A tyrosine on one helix of the target, a protein identified only as a cytoplasmic protein, offers its broad ring to both contacting helices of an 81-residue minibinder. Nonpolar side chains and an acidic loop lie nearby. All structures and binding outcomes described here are computed predictions, and none comes from an assay.

Target sequence: MKKITQQDALVYIMITTSAADTTMTDAELESIGNVVTRLPVFRGFDTGRLPQIANDCYALLADEDGLEKILDLAHEALPERLYDTAYALAVEVAAADLHVEQEELEFLQMLRDRWTLDELTVAAIERSARVRFRKLDPVV

Starting binder: DKKKKIKKVFKLIKNFLKFIIFLLKSPKFKKLSKEEFKKKKKQFFKFFKKLIKKLYKKYLKNNPKNKKELLKLLKEFKKIQ

In silico complex, binder last:
Amino acid sequence: MKKITQQDALVYIMITTSAADTTMTDAELESIGNVVTRLPVFRGFDTGRLPQIANDCYALLADEDGLEKILDLAHEALPERLYDTAYALAVEVAAADLHVEQEELEFLQMLRDRWTLDELTVAAIERSARVRFRKLDPVV
Amino acid sequence: DKKKKIKKVFKLIKNFLKFIIFLLKSPKFKKLSKEEFKKKKKQFFKFFKKLIKKLYKKYLKNNPKNKKELLKLLKEFKKIQ
Repeated sequence: MKKITQQDALVYIMITTSAADTTMTDAELESIGNVVTRLPVFRGFDTGRLPQIANDCYALLADEDGLEKILDLAHEALPERLYDTAYALAVEVAAADLHVEQEELEFLQMLRDRWTLDELTVAAIERSARVRFRKLDPVV
Repeated sequence: DKKKKIKKVFKLIKNFLKFIIFLLKSPKFKKLSKEEFKKKKKQFFKFFKKLIKKLYKKYLKNNPKNKKELLKLLKEFKKIQ
């Protein structure tokens, strides 16, 4: 089985959340772009590698068992201390357009199951995303 | 079924196209000279062709309509400035 880096695994997770069975939106693309340029887990990351990383990820997603292959690669690449980080990034992308598709919910469940994230950690991550993506009340 | 698989494969190719167009339009790439931009666009095109060739061979090759549609997507990328 191919081995990927920790940063590649995080990119795989974000792309898969956005793109596996739905059309990737501009908001989801912006979210991925912001993450890879701003978060400390991506310090030193060469964004010039993104086309190659995405190419490999999309090729896997075409396979019949592509989601399981992505999860296997990410699970092997990431230390346990980054499982909640990976989940948080998936939620970030899923929440980006203020509407979460059923396919995105299913992938989020697969992540929770694979990494056995505790309910408090999951709730905190999801609550944080919800409060950050609120709209202001209409101007009166 | 086979129609659902073909539709999924095209969706993935279109998502990848959207992804690489997004990268080319990012502020990082707007700062590039015309020569540097052309070089990066050519590099991204190589990756796009690589994905298309792989998925065509594996999933799409027995239908000339699929090849015609893929050529349209390649043309769409070439128009990016």

The tyrosine is target Tyr58. Every replacement is made in the incumbent, the best binder so far, which is initially the starting sequence.

## Design 1: L12P+F44Y

Binder Leu12 rests against target Tyr58, Leu61 and Ala62, and binder Phe44 against target Pro51. Predicted affinity is essentially unchanged, and the incumbent stays. Both new residues keep those partners, although opposing effects could be hidden within the pair.

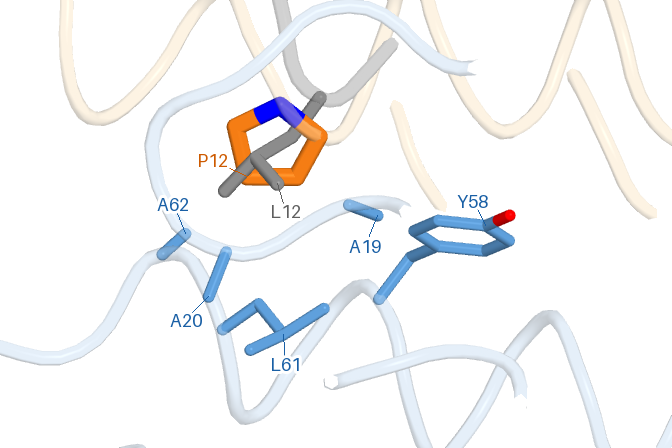
L12P beside target Tyr58, Leu61 and Ala62, with the old side chain gray, the new one orange and target residues blue. These views use one predicted model apiece and draw its polar contacts as dashes; the text follows the consensus of the predictions, so the two can differ.

## Design 2: F19Y+F22L

Binder Phe19 sits among target Ile15, Met24, Leu29, Leu50 and Ala54, while binder Phe22 covers target Leu29 and Glu30. The design comes out far behind in the prediction. The tyrosine loses Ile15 and Met24, and the leucine loses Glu30. A hydroxyl is probably costly in so nonpolar a pocket, but either replacement may contribute.

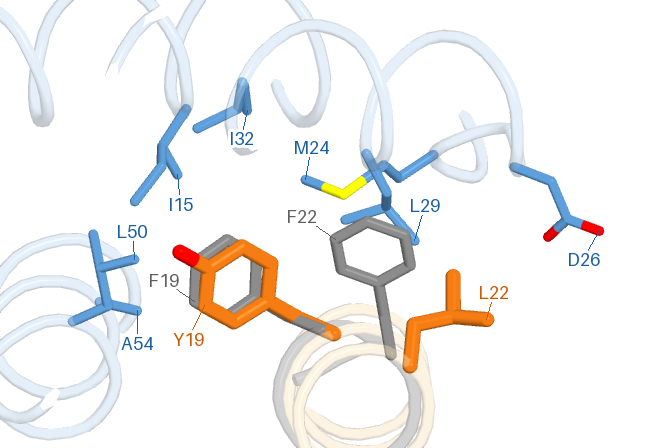
F19Y+F22L with target Ile15, Met24, Leu29, Leu50 and Ala54.

## Design 3: K8L

Binder Lys8 donates a hydrogen bond to the backbone of target Leu61. The modelled interaction holds about steady, and the replacement is not kept. Leucine only grazes target Ala20, Asp21 and Leu61, which suggests that the lost bond is worth little.

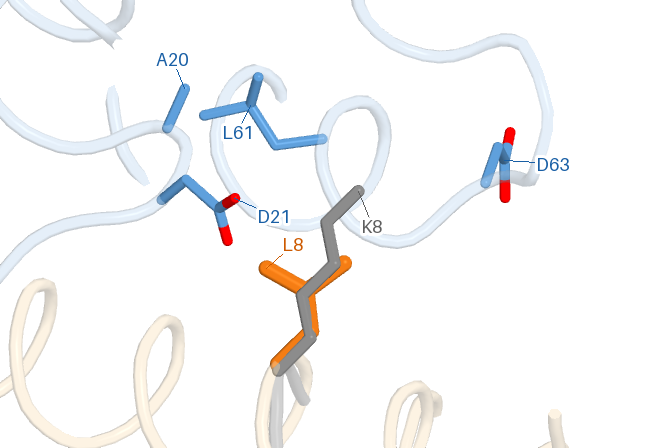
K8L near target Ala20, Asp21 and Leu61.

## Design 4: F16V

Binder Phe16 lies across target Ala54, Asn55 and Tyr58. With valine, predicted affinity is much lower. Of these partners only Asn55 remains, and binder Leu12 loses target Leu61 and Ala62. A small branched side chain apparently cannot cover the helix as the ring does.

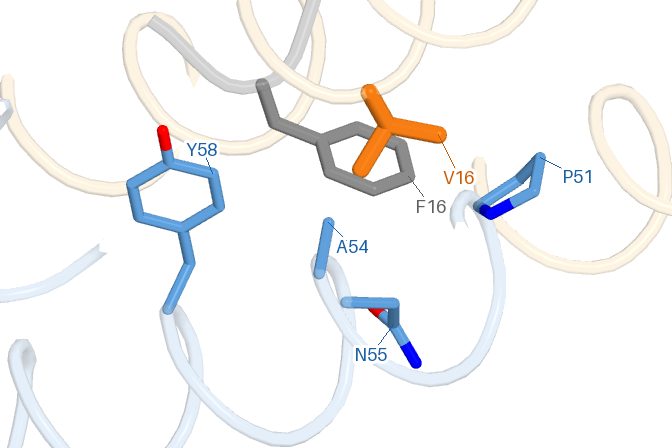
F16V facing target Ala54, Asn55 and Tyr58.

## Design 5: L51F

Leu51, on the binder's second helix, touches target Tyr58 and Ala59. The design underperforms in silico. Phenylalanine also reaches target Asn55, but binder Phe47, Lys54 and Leu55 each give up a contact. The extra bulk may prop this helix away from the target.

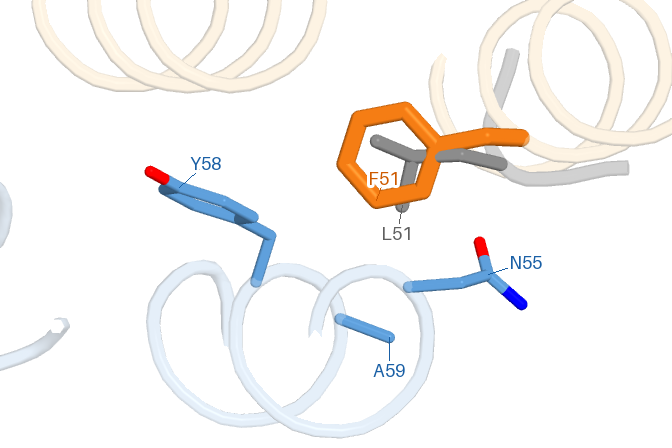
L51F with target Asn55, Tyr58 and Ala59.

## Design 6: L23Y

Binder Leu23 leans on target Leu50 and Pro51. The modelled interaction gets weaker. Tyrosine keeps both partners and adds hydrogen bonds to the backbone of target Thr47 and Gly48, so the contacts do not explain the loss.

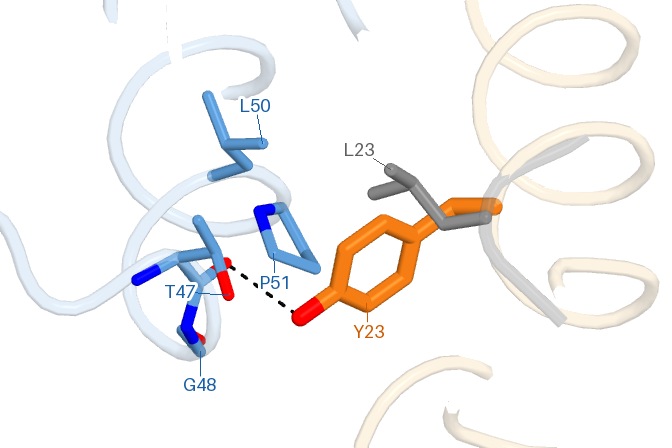
L23Y beside target Thr47, Gly48, Leu50 and Pro51.

## Design 7: F16I

Isoleucine replaces the binder ring that spans target Ala54, Asn55 and Tyr58. The prediction puts this design far behind. Isoleucine reaches the same residues, yet binder Leu12 again loses target Leu61 and Ala62. As with valine, a branched side chain seems to seat the helix differently from a flat ring.

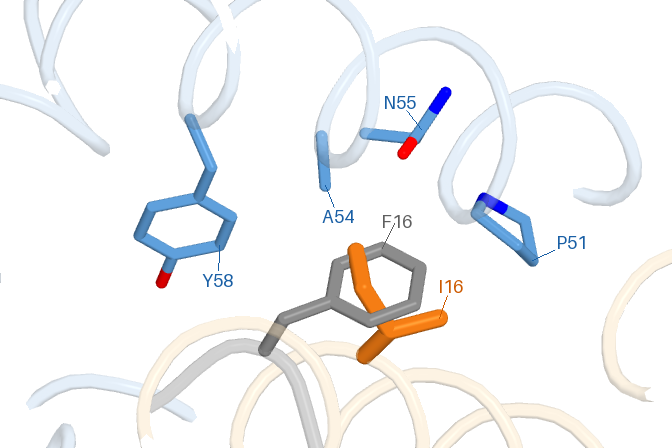
F16I facing target Ala54, Asn55 and Tyr58.

## Design 8: L12I+N15D

Binder Leu12 meets target Tyr58, Leu61 and Ala62, and binder Asn15 hydrogen-bonds to the backbone of target Ala19, Thr22 and Met24. The pair roughly ties in silico and is not kept. Isoleucine preserves the leucine's contacts, whereas aspartate retains only the Met24 bond. Binder Lys11 takes over bonding to Ala19 and Thr22, perhaps compensating for the missing amide donor.

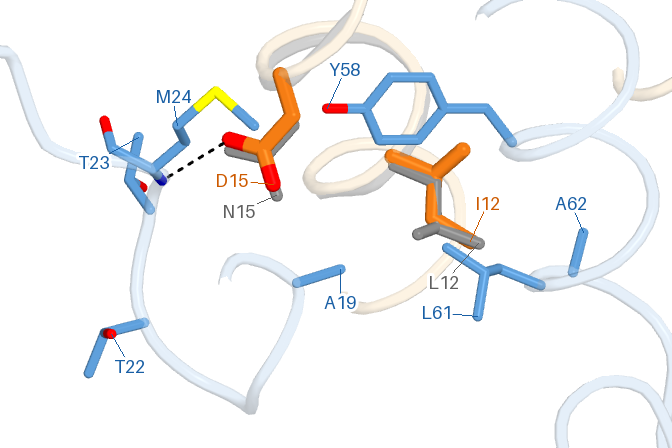
L12I+N15D with target Ala19, Thr22, Met24, Tyr58 and Leu61.

## Design 9: K18E+F19Y

Binder Lys18 forms a salt bridge with target Asp26 and bonds to the backbone of target Met24, beside the pocket holding binder Phe19. Predicted affinity is far lower. No reliable bound arrangement emerges, so contacts cannot be read. Repulsion from Asp26 may add to the cost of burying a hydroxyl.

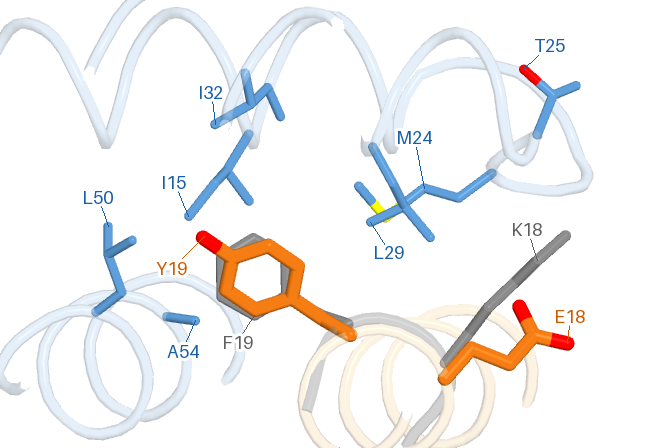
K18E+F19Y near target Ile15, Met24 and Leu29.

## Design 10: K28E

Lys28, in a binder loop, hydrogen-bonds to target Thr47. Reversing its charge leaves predicted affinity about the same, and the incumbent stands. Glutamate also bonds to Thr47, so the sign of the charge appears unimportant here.

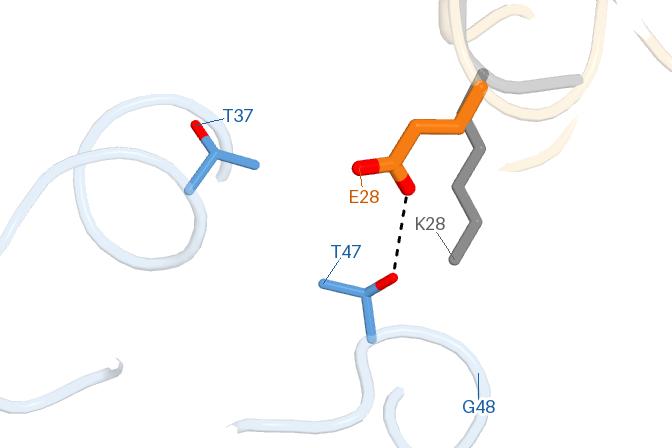
K28E beside target Thr37, Thr47 and Gly48.

## Design 11: N15E+I20F

Binder Asn15 bonds to the target backbone at Ala19, Thr22 and Met24, while binder Ile20 just brushes target Pro51. The design underperforms badly in silico. Glutamate keeps only the Met24 bond, the new ring settles on Pro51, and binder Phe19 loses target Met24 and Leu50. Either larger side chain could be disturbing the pocket.

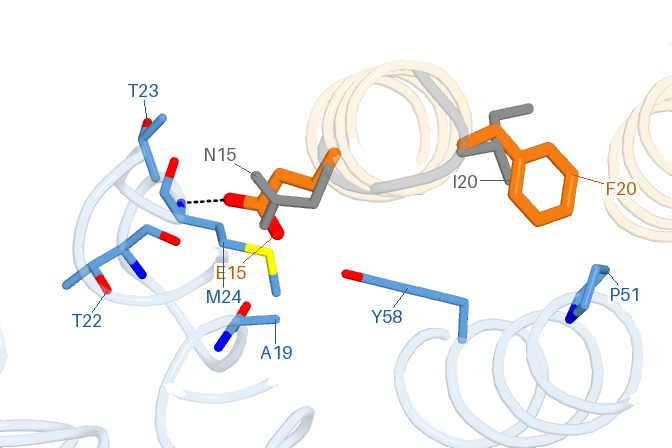
N15E+I20F with target Ala19, Thr22, Met24, Pro51 and Tyr58.

## Design 12: L12F+I21L

Binder Leu12 contacts target Tyr58, Leu61 and Ala62, whereas binder Ile21 has no lasting partner on the target. Predicted affinity is lower. Phenylalanine keeps those contacts and adds target Ala20, and binder Leu21 stays clear of the interface. The contacts offer no clear explanation, though crowding by the ring is possible.

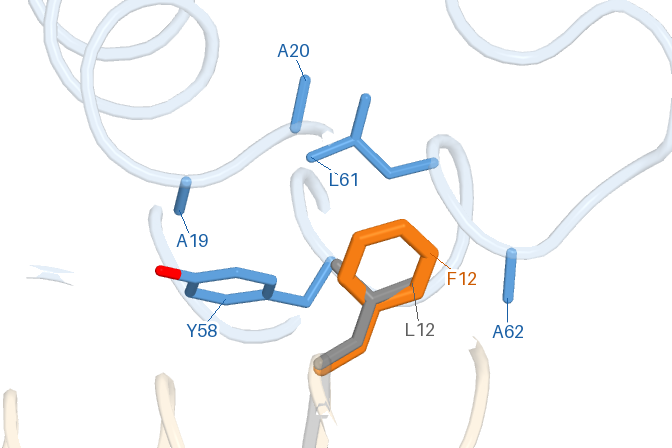
L12F among target Ala20, Tyr58, Leu61 and Ala62.

## Design 13: K11R+I20L

Binder Lys11 touches target Thr22 and bonds to the backbone of target Asp21, and binder Ile20 skims target Pro51. The design comes out ahead in the prediction and becomes the incumbent. Arginine lies along Asp21 and Thr22 and forms a salt bridge with Asp21, while leucine makes firmer contact with Pro51. A guanidinium group pairs well with a carboxylate, but this design alone cannot assign the credit.

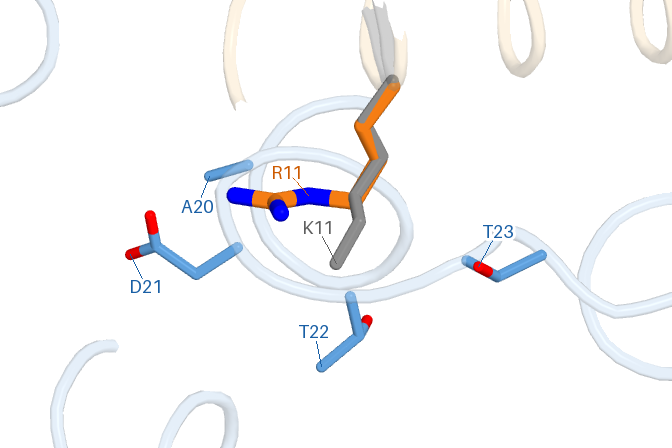
K11R beside target Asp21 and Thr22.

## Design 14: F19K

Binder Phe19 fills the pocket lined by target Ile15, Met24, Leu29, Leu50 and Ala54. With lysine the modelled interaction gets much weaker. The binder can no longer be placed with confidence, plausibly because a charge is poorly accommodated among nonpolar side chains.

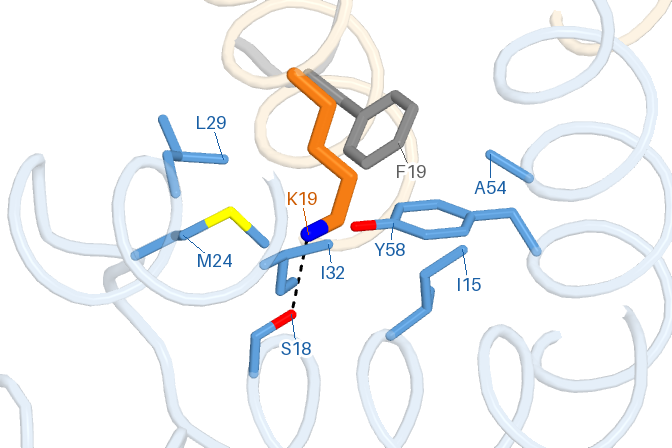
F19K with target Ile15, Met24, Leu29 and Ala54.

## Design 15: F16D+K50Q

Binder Phe16 covers target Ala54, Asn55 and Tyr58, and binder Lys50 scarcely reaches Asn55. The pair falls far behind in the prediction. Aspartate retains only Tyr58, glutamine stays marginal, and binder Asn15 loses target Ala19. Given the earlier replacements of Phe16, the missing ring is the likelier cause.

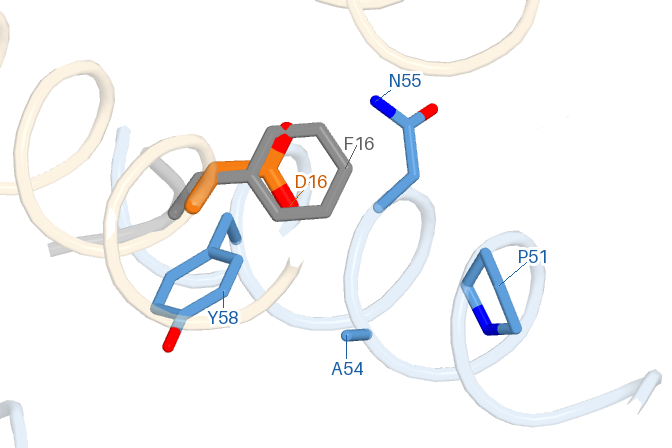
F16D facing target Ala54, Asn55 and Tyr58.

## Design 16: F44Y

Binder Phe44, which rests on target Pro51, is now replaced alone. The design outperforms the incumbent in silico and takes its place. Tyrosine still touches only Pro51, so local contacts do not explain the gain. Elsewhere, binder Lys18 regains target Asp26 and Leu29, and binder Lys28 trades target Thr47 for Glu30, suggesting a shift in seating. In design 1, L12P or the different background may have masked the benefit.

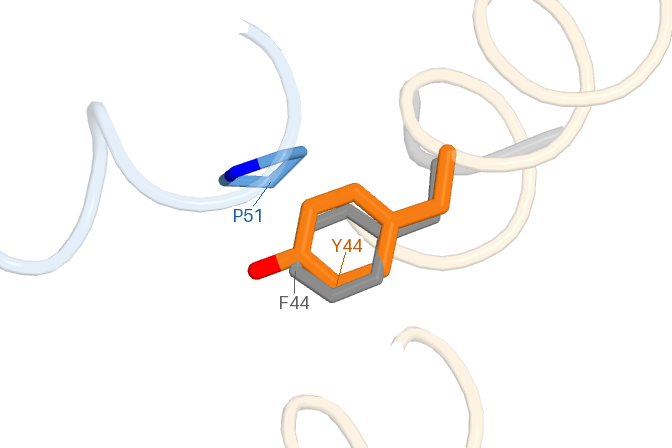
F44Y against target Pro51.

## Design 17: L20I

Binder Leu20, in contact with target Pro51, reverts to isoleucine. Predicted affinity hardly moves, and the incumbent keeps leucine. The Pro51 contact lapses without evident cost, which points to K11R as the main source of the gain in design 13.

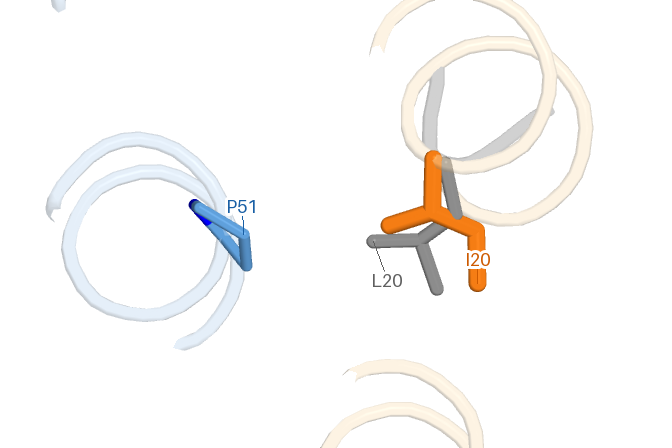
L20I near target Pro51.

## Design 18: K28A

Binder Lys28 now touches target Gly33, pairs with Glu30 and hydrogen-bonds to Asn34, close to the like charge of target Arg38. The design draws about level in the prediction and is not kept. Alanine touches only Gly33. The lost polar contacts may be worth little, or relief from repulsion may offset them.

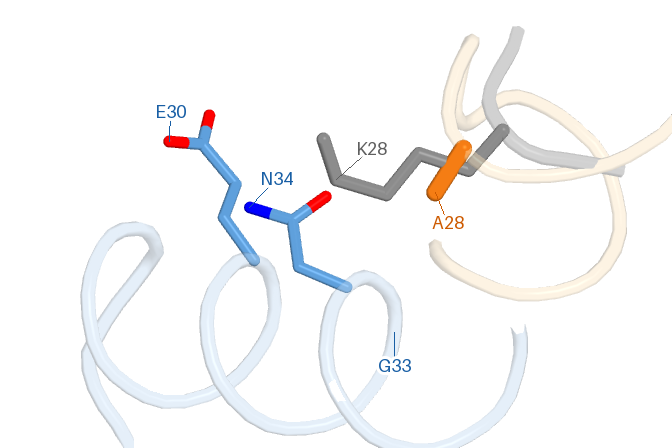
K28A with target Glu30, Gly33 and Asn34.

## Design 19: F16I

Binder Phe16 still spans target Ala54, Asn55 and Tyr58 when isoleucine is tried in the current incumbent. Predicted affinity is again much lower. This time no dependable complex emerges, suggesting that gains elsewhere cannot make up for the ring.

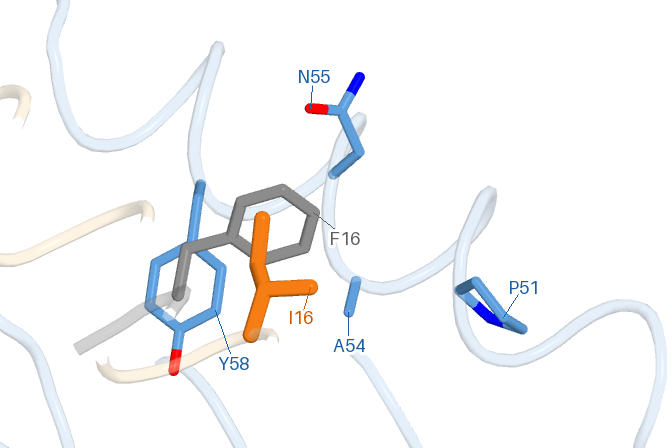
F16I with target Pro51, Ala54, Asn55 and Tyr58.

## What the predictions favor

The best binder in the prediction is design 16, which carries K11R+I20L+F44Y and comes out ahead of the start with a confidently modelled interface.

Final binder: DKKKKIKKVFRLIKNFLKFLIFLLKSPKFKKLSKEEFKKKKKQYFKFFKKLIKKLYKKYLKNNPKNKKELLKLLKEFKKIQ

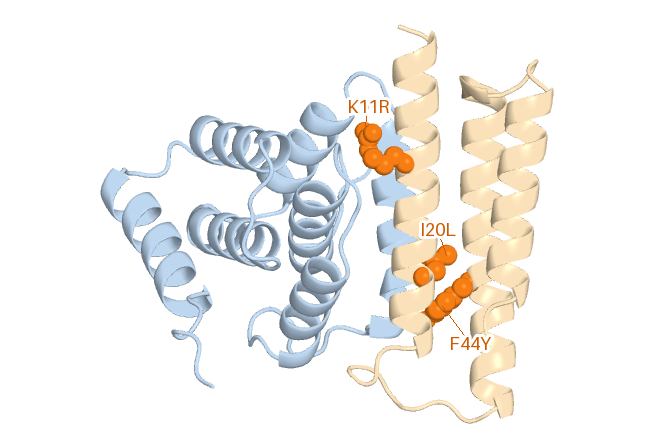
The final complex, with the target pale blue, the binder pale orange and side chains that differ from the start as orange spheres.

Above all, the predictions favor phenylalanine at binder positions 16 and 19, one lying beside target Tyr58 and the other filling the pocket at target Ile15, Met24 and Leu29. Every design with a branched or acidic residue at 16, or tyrosine or lysine at 19, has much lower predicted affinity.

Around this core they favor arginine at binder position 11, facing target Asp21, and tyrosine at 44, over target Pro51. A short polar side chain appears to suit position 15, where it meets the target backbone. Leucine is preferred to the aromatic residues tried at 23 and 51, and probably at 12, even though those rings touch more of the target. Binder positions 8 and 28 tolerate the replacements tried, and position 20 accepts either leucine or isoleucine.